# Reshaping a nanobody against molybdopterin converting factor subunit 1

The target is molybdopterin converting factor subunit 1 from Rhodobacterales.

Target sequence: MQVYYFSWVREKVGTGQEEIQTNSNTVKDLIDELSSKGENYTLAFSNLEHIKVAVDQVFVSDFNHPIKNAKEIAFFPPVTGG

Starting nanobody, numbered sequentially like the target: QVQLVESGGGLVQAGGSLRLSCAASGSTSKLEFLGWYRQAPGKQREVVATSLDDNFAAYADSVKGRFTISRDNDKNTVDLQMNNLKPEDTADYYCRAVKYSSPSRKPKYWGQGTQVTVSS

Co-folded model of the target and the binder:
């Protein structure tokens, strides 16, 4: 599974993409797994209100969304107004 | 200031195609998350597609496989190719850009919209 990080998520994680072998079943499980990889990941995922996700290039709103058959997942910031 | 101008909307029969275009002008350096949103009558505005960077895009589930977003940084444009249109795609379509200017301020800019009507 390929994982992509964009904007400030990329900056905090320290890379724009990586390959992850995982047994996680949902987006939330994957976030928990990634958050445990190191301090930079823990900081990147510390406030999930600031994280949006796309699974196989489709926006998902529910972090319980299944990922077992996903080929790629992207994490990026939400749209915020000033 | 960033100005966004949409074009390409119109009336089309179901199964048809349209190409929307959005031209950005003004202070356009480092625009992020250029994308398309739509609002049908009586509904909230929803995301249709966004360009995450030059080579990566994300789509609403309802349009994936039918719509393709493309970005041209030299022309400061973002286009939405809409194929196999359905009546439920009828909406006002809006271009949006986000410019990250500080950690706490992320201004967003909207165009005025272009109407797409898909007849059955």

Every structure and binding effect described here is computed, not measured.

## K108R

Our first mutant, K108R in CDR3, is predicted to bind about as well as the start. Lysine only grazes the target's Val79 and Thr80, while arginine rests against Thr80 and hydrogen-bonds to it, backbone included. The added bonds bring no evident gain, so we keep lysine.

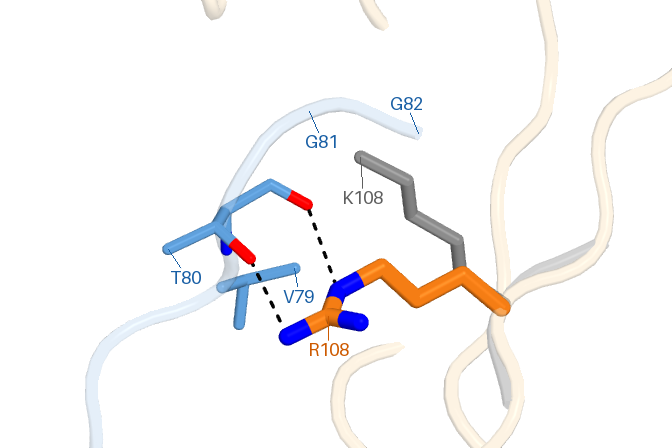
K108R near Val79, Thr80, Gly81 and Gly82, with the old side chain gray, the new one orange and target residues blue. In every panel, a dashed line is a polar contact in that particular model; only those that persist from model to model count as bonds in the text.

## L52I

In CDR2, L52I leaves predicted binding essentially unchanged. Both side chains nestle against Phe6 and Phe76 on the target's strands. This greasy patch seems to accept either branching pattern, and leucine stays.

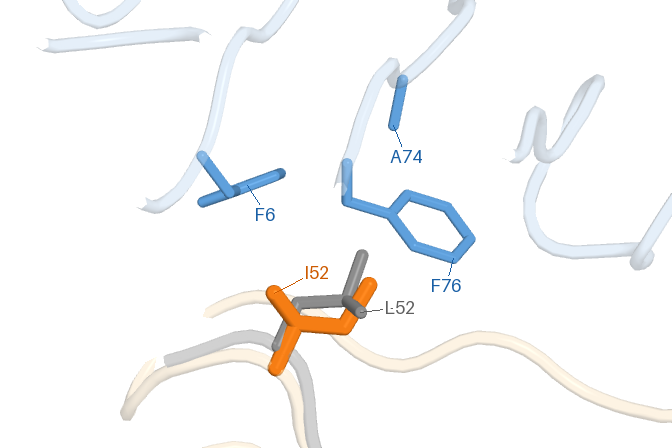
L52I beside the target's Phe6, Ala74 and Phe76.

## L52N

At the same position, L52N is predicted to bind worse. Asparagine keeps the target's Phe6 but loses Phe76, and the binder's Phe56 shifts toward Phe76, leaving Tyr4 and Glu72. A polar amide is probably a poor partner for these aromatic rings.

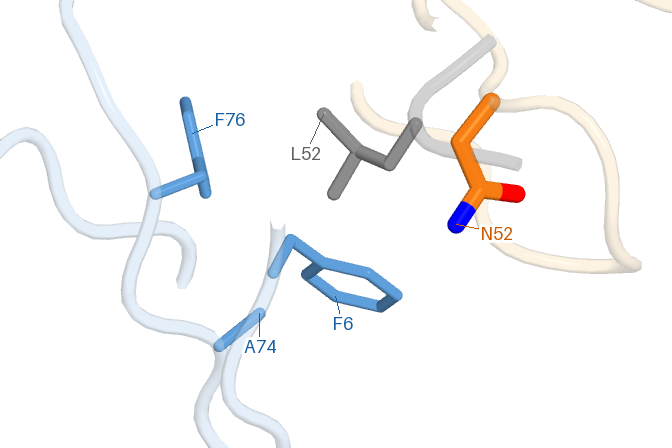
L52N with target residues Phe6, Ala74 and Phe76.

## F56L and K106E

Together, F56L in CDR2 and K106E in CDR3 are predicted to stabilize the complex. Leucine keeps the target's Tyr4 and Phe6 but gives up Gln57, Glu72 and Ala74. Residue 106 goes from brushing Trp8 and Gly81 to brushing Trp8, Pro77 and Pro78, and the binder's Phe33 gains Phe6.

These contacts offer no clear explanation, and we cannot credit either swap alone. Both enter the best design so far.

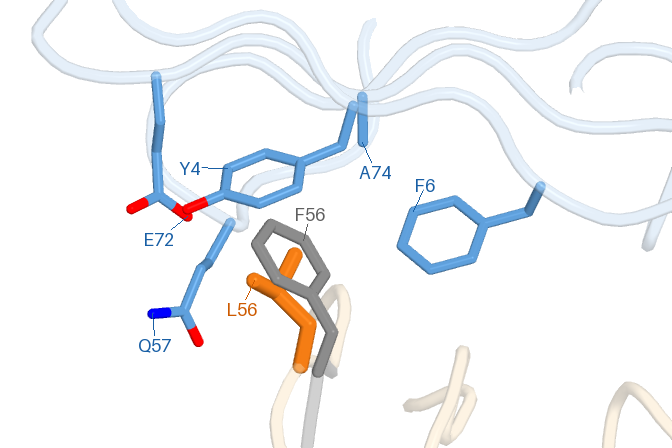
F56L among the target's Tyr4, Phe6, Gln57, Glu72 and Ala74.

## E32D

Shortening a CDR1 acid with E32D is computed to be favorable, and we carry it forward. Aspartate keeps the hydrogen bond to the target's Ser7 but loses glutamate's salt bridge to Arg10. Elsewhere, the binder's Thr50 reaches Val79 and its Tyr100 bonds to the Pro78 backbone, while its Arg96 loses a bond to the Val79 backbone. Perhaps the shorter side chain holds Ser7 while letting the neighboring loops settle.

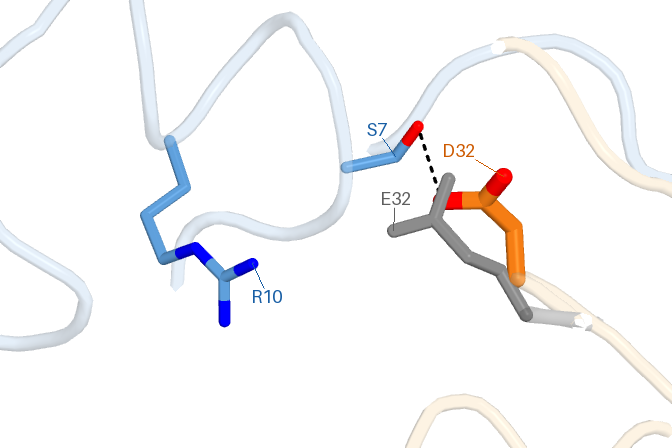
E32D next to the target's Ser7 and Arg10.

## L56Y

Back in CDR2, L56Y is predicted to bind better. Leucine touches only the target's Tyr4 and Phe6; tyrosine also covers Gln57, Glu72 and Ala74, and hydrogen-bonds to Glu72. The binder's Ala57 gains a backbone bond to Gln57, though its Phe33 leaves Phe6.

The original phenylalanine covered the same patch without the Glu72 bond, so the advantage may lie in pairing a ring with a hydrogen-bond donor. This mutant becomes the best design so far.

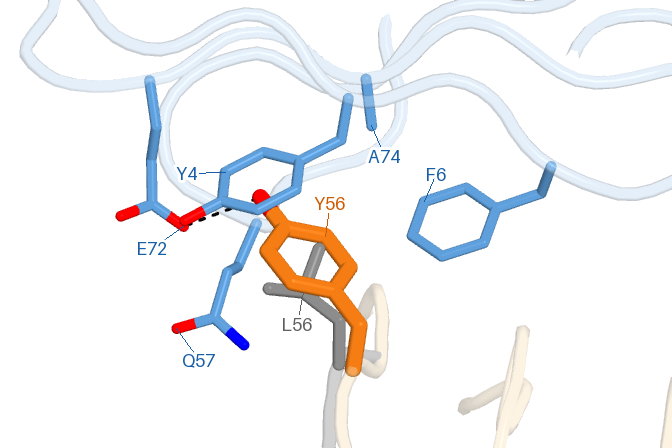
L56Y with Tyr4, Phe6, Gln57, Glu72 and Ala74 of the target.

## L52F

The CDR2 swap L52F is predicted to destabilize the complex. Phenylalanine meets the target's Phe6 and Phe76 just as leucine does, so the contacts don't explain the loss. The ring may be too bulky for a space that suits leucine and isoleucine.

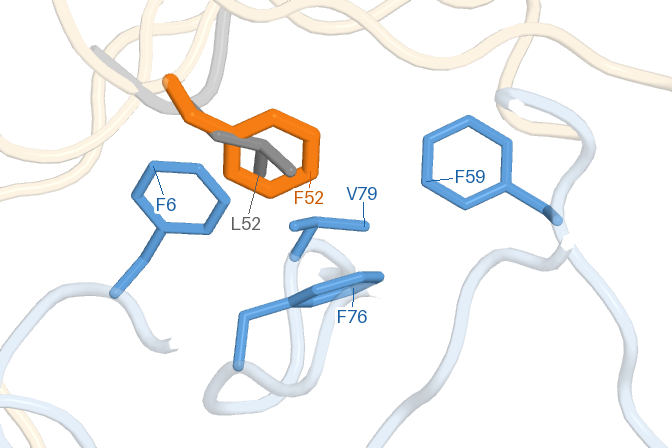
L52F amid the target's Phe6, Phe59, Phe76 and Val79.

## S101D

With S101D in CDR3, predicted binding hardly moves. Neither serine nor aspartate makes lasting contact with the target, so the new charge has no obvious partner. We keep serine.

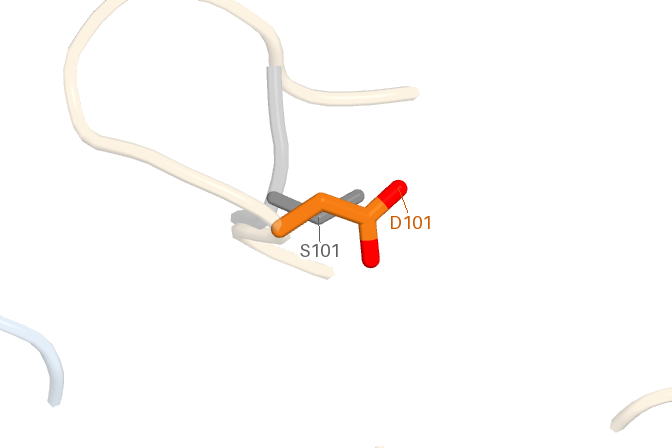
S101D, with no target residue near enough to draw.

## D53S

D53S, in CDR2, is computed to be roughly neutral. Serine lies against the target's Phe6 as aspartate does, which suggests that the negative charge is dispensable here. Aspartate stays.

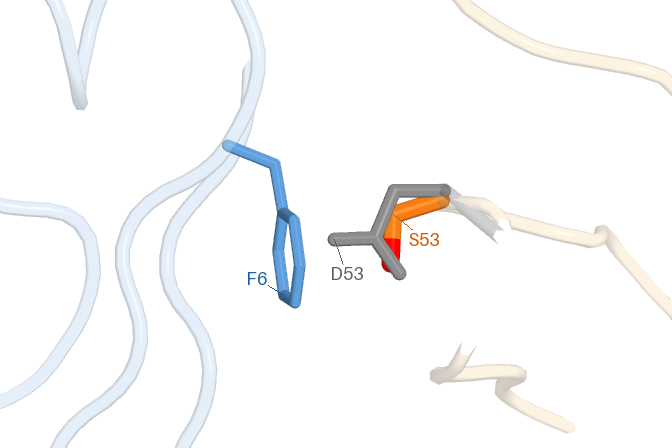
D53S beside the target's Phe6.

## D32I

The CDR1 mutant D32I is predicted to bind far worse. Isoleucine cannot make aspartate's hydrogen bond to the target's Ser7 and only skims that residue. The binder's Phe33 also loses Ser7, and its Tyr100 loses both Pro77 and the Pro78 backbone bond. We can infer that a short polar anchor here helps position its neighbors.

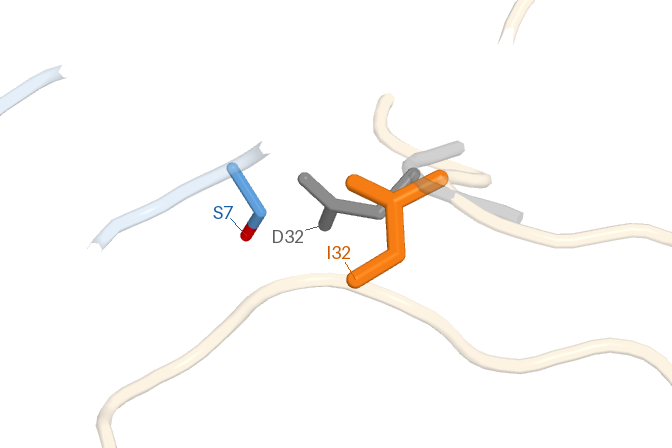
D32I next to the target's Ser7.

## D53E

Lengthening the CDR2 acid with D53E is computed to be strongly unfavorable. Glutamate keeps the target's Phe6 and even adds a hydrogen bond to the Ser7 backbone. But the binder's Phe33 loses Ser7 and Pro77, and its framework Tyr37 loses a bond to the Val79 backbone. Since serine is tolerated, length is the likely problem: one new bond can come with disruption elsewhere.

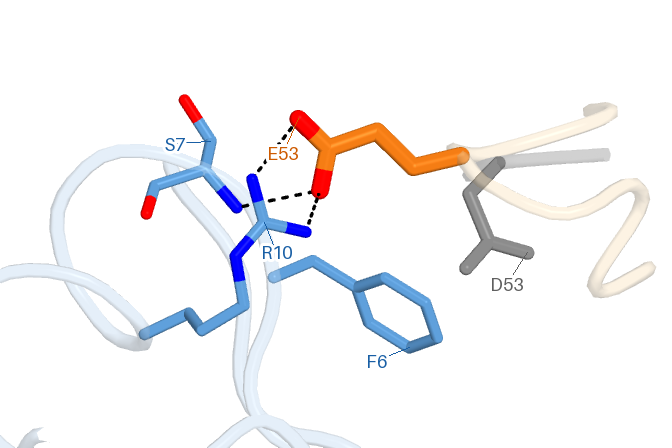
D53E near Phe6, Ser7 and Arg10 of the target.

## Y56W

Y56W in CDR2 is predicted to bind about as well as the best design so far. Tryptophan keeps tyrosine's contacts, including the hydrogen bond to the target's Glu72, and adds Ala54. Both offer a ring and a donor, and the extra surface seems to buy nothing. We stay with tyrosine.

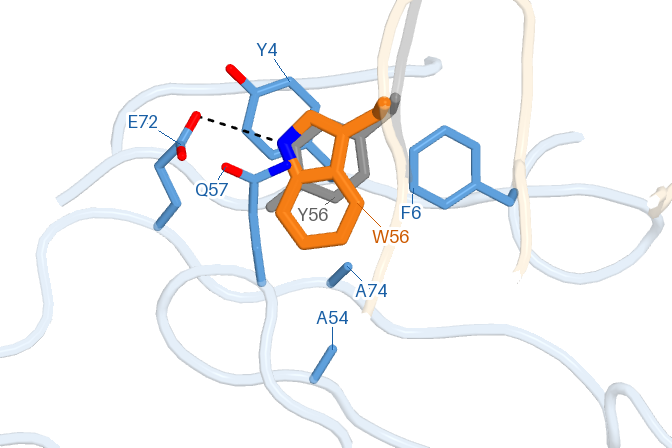
Y56W against the target's Tyr4, Phe6, Ala54, Gln57, Glu72 and Ala74.

## K30R and Y100W

Combining K30R in CDR1 with Y100W in CDR3 is predicted to destabilize the complex. Residue 30 has no persistent target contact in either form. Tyr100 leans on the target's Trp8 and Pro77 and bonds to the Pro78 backbone; tryptophan trades these for Glu11 and a hydrogen bond to Ser7. That relocation is a plausible cause, but this mutant cannot separate the swaps.

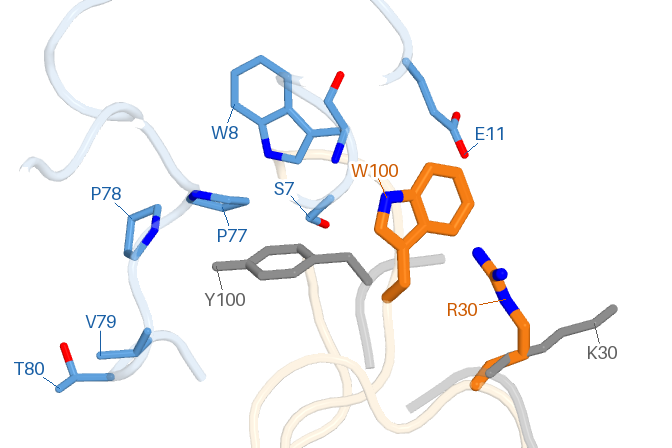
The K30R and Y100W mutant, with target residues including Ser7, Trp8, Glu11, Pro77 and Pro78.

## Y100W and S101D

Pairing Y100W with S101D, both in CDR3, is predicted to bind much worse. Tryptophan loses tyrosine's hold on the target's Trp8, Pro77 and Pro78 and merely brushes Ser7, while residue 101 remains out of contact. Because S101D alone is about neutral, the evidence points to Y100W, though the swaps could interact. The larger ring probably cannot reproduce the placement of tyrosine's hydroxyl.

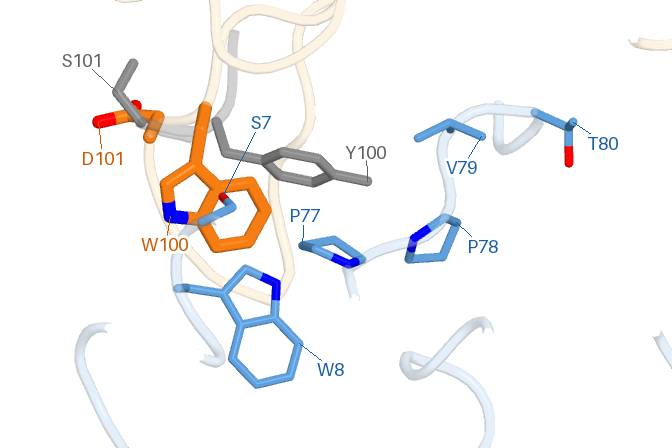
Y100W and S101D, with target residues including Ser7, Trp8, Pro77 and Pro78.

## F33S

In CDR1, F33S is computed to be unfavorable. Phenylalanine spans the target's Ser7, Pro77 and Val79, whereas serine holds none of them. The binder's Tyr100 also abandons Pro77 and Pro78 and bonds to Glu11. Removing the ring likely leaves a gap that new Val79 contacts from the binder's Tyr37 and Arg96 cannot offset.

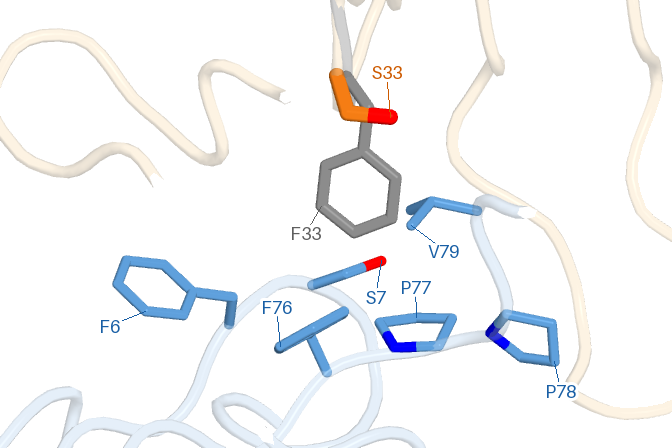
F33S near the target's Ser7, Pro77 and Val79.

## Y59D

Y59D in CDR2 is predicted to bind worse. Both residues form backbone-to-backbone hydrogen bonds with the target's Gln57 and Phe59, but the binder's framework Lys64 now loses Gln57. Tyrosine may support the local structure, though the contacts leave the cause uncertain.

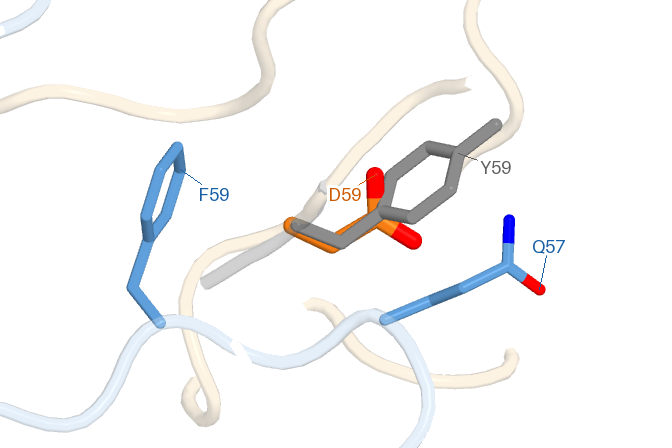
Y59D alongside the target's Gln57 and Phe59.

## F33G and L52P

F33G in CDR1 with L52P in CDR2 is predicted to destabilize the complex severely. Glycine gives up the target's Ser7 and Pro77 and scarcely reaches Val79, while proline retains leucine's contacts with Phe6 and Phe76. Losing the ring echoes F33S, and proline may strain the backbone, but we cannot divide the cost between them.

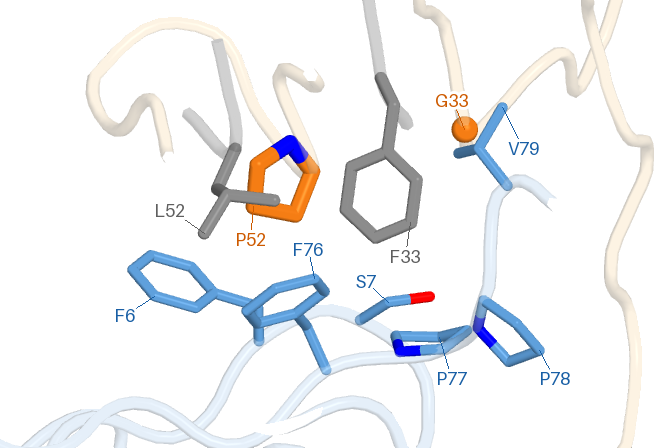
F33G and L52P, with target residues including Phe6, Ser7, Phe76, Pro77 and Val79.

## The resulting design

The best design overall comes from the L56Y mutant and differs from the start by E32D, F56Y and K106E. It is predicted to bind far better than the start, with a confidently modelled interface.

Final sequence: QVQLVESGGGLVQAGGSLRLSCAASGSTSKLDFLGWYRQAPGKQREVVATSLDDNYAAYADSVKGRFTISRDNDKNTVDLQMNNLKPEDTADYYCRAVKYSSPSREPKYWGQGTQVTVSS

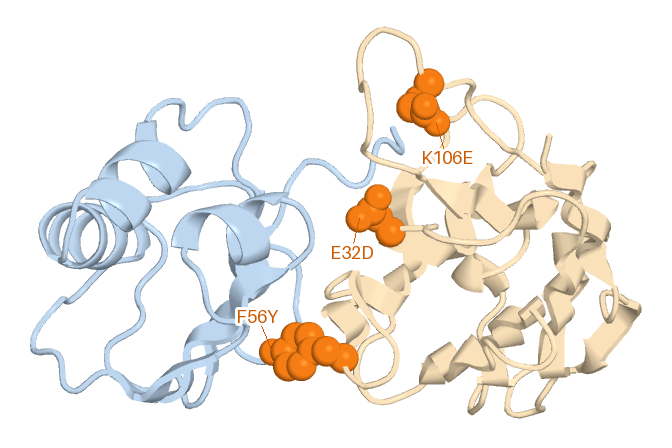
The whole final complex, with the target pale blue, the binder pale orange and side chains that differ from the start as orange spheres.

## What this target wants

Against the target's strands, the predictions favor a medium aliphatic side chain at binder position 52, facing Phe6 and Phe76, and an aromatic donor, tyrosine or tryptophan, at 56, reaching Glu72. Position 53 does best with a short side chain.

Around the target's Ser7 and its Pro77 to Thr80 loop, they favor aspartate at 32, phenylalanine at 33 and tyrosine at 100, with the binder's Tyr37 and Arg96 bonding to that loop's backbone. They also favor keeping the binder's Tyr59, whose backbone pairs with the target's Gln57 and Phe59. The separate contribution of binder Glu106 remains unknown.

They argue against isoleucine at 32, a small residue at 33, asparagine or phenylalanine at 52, glutamate at 53, aspartate at 59 and, probably, tryptophan at 100. An added contact alone is no guarantee of better predicted binding, so check what its neighbors lose.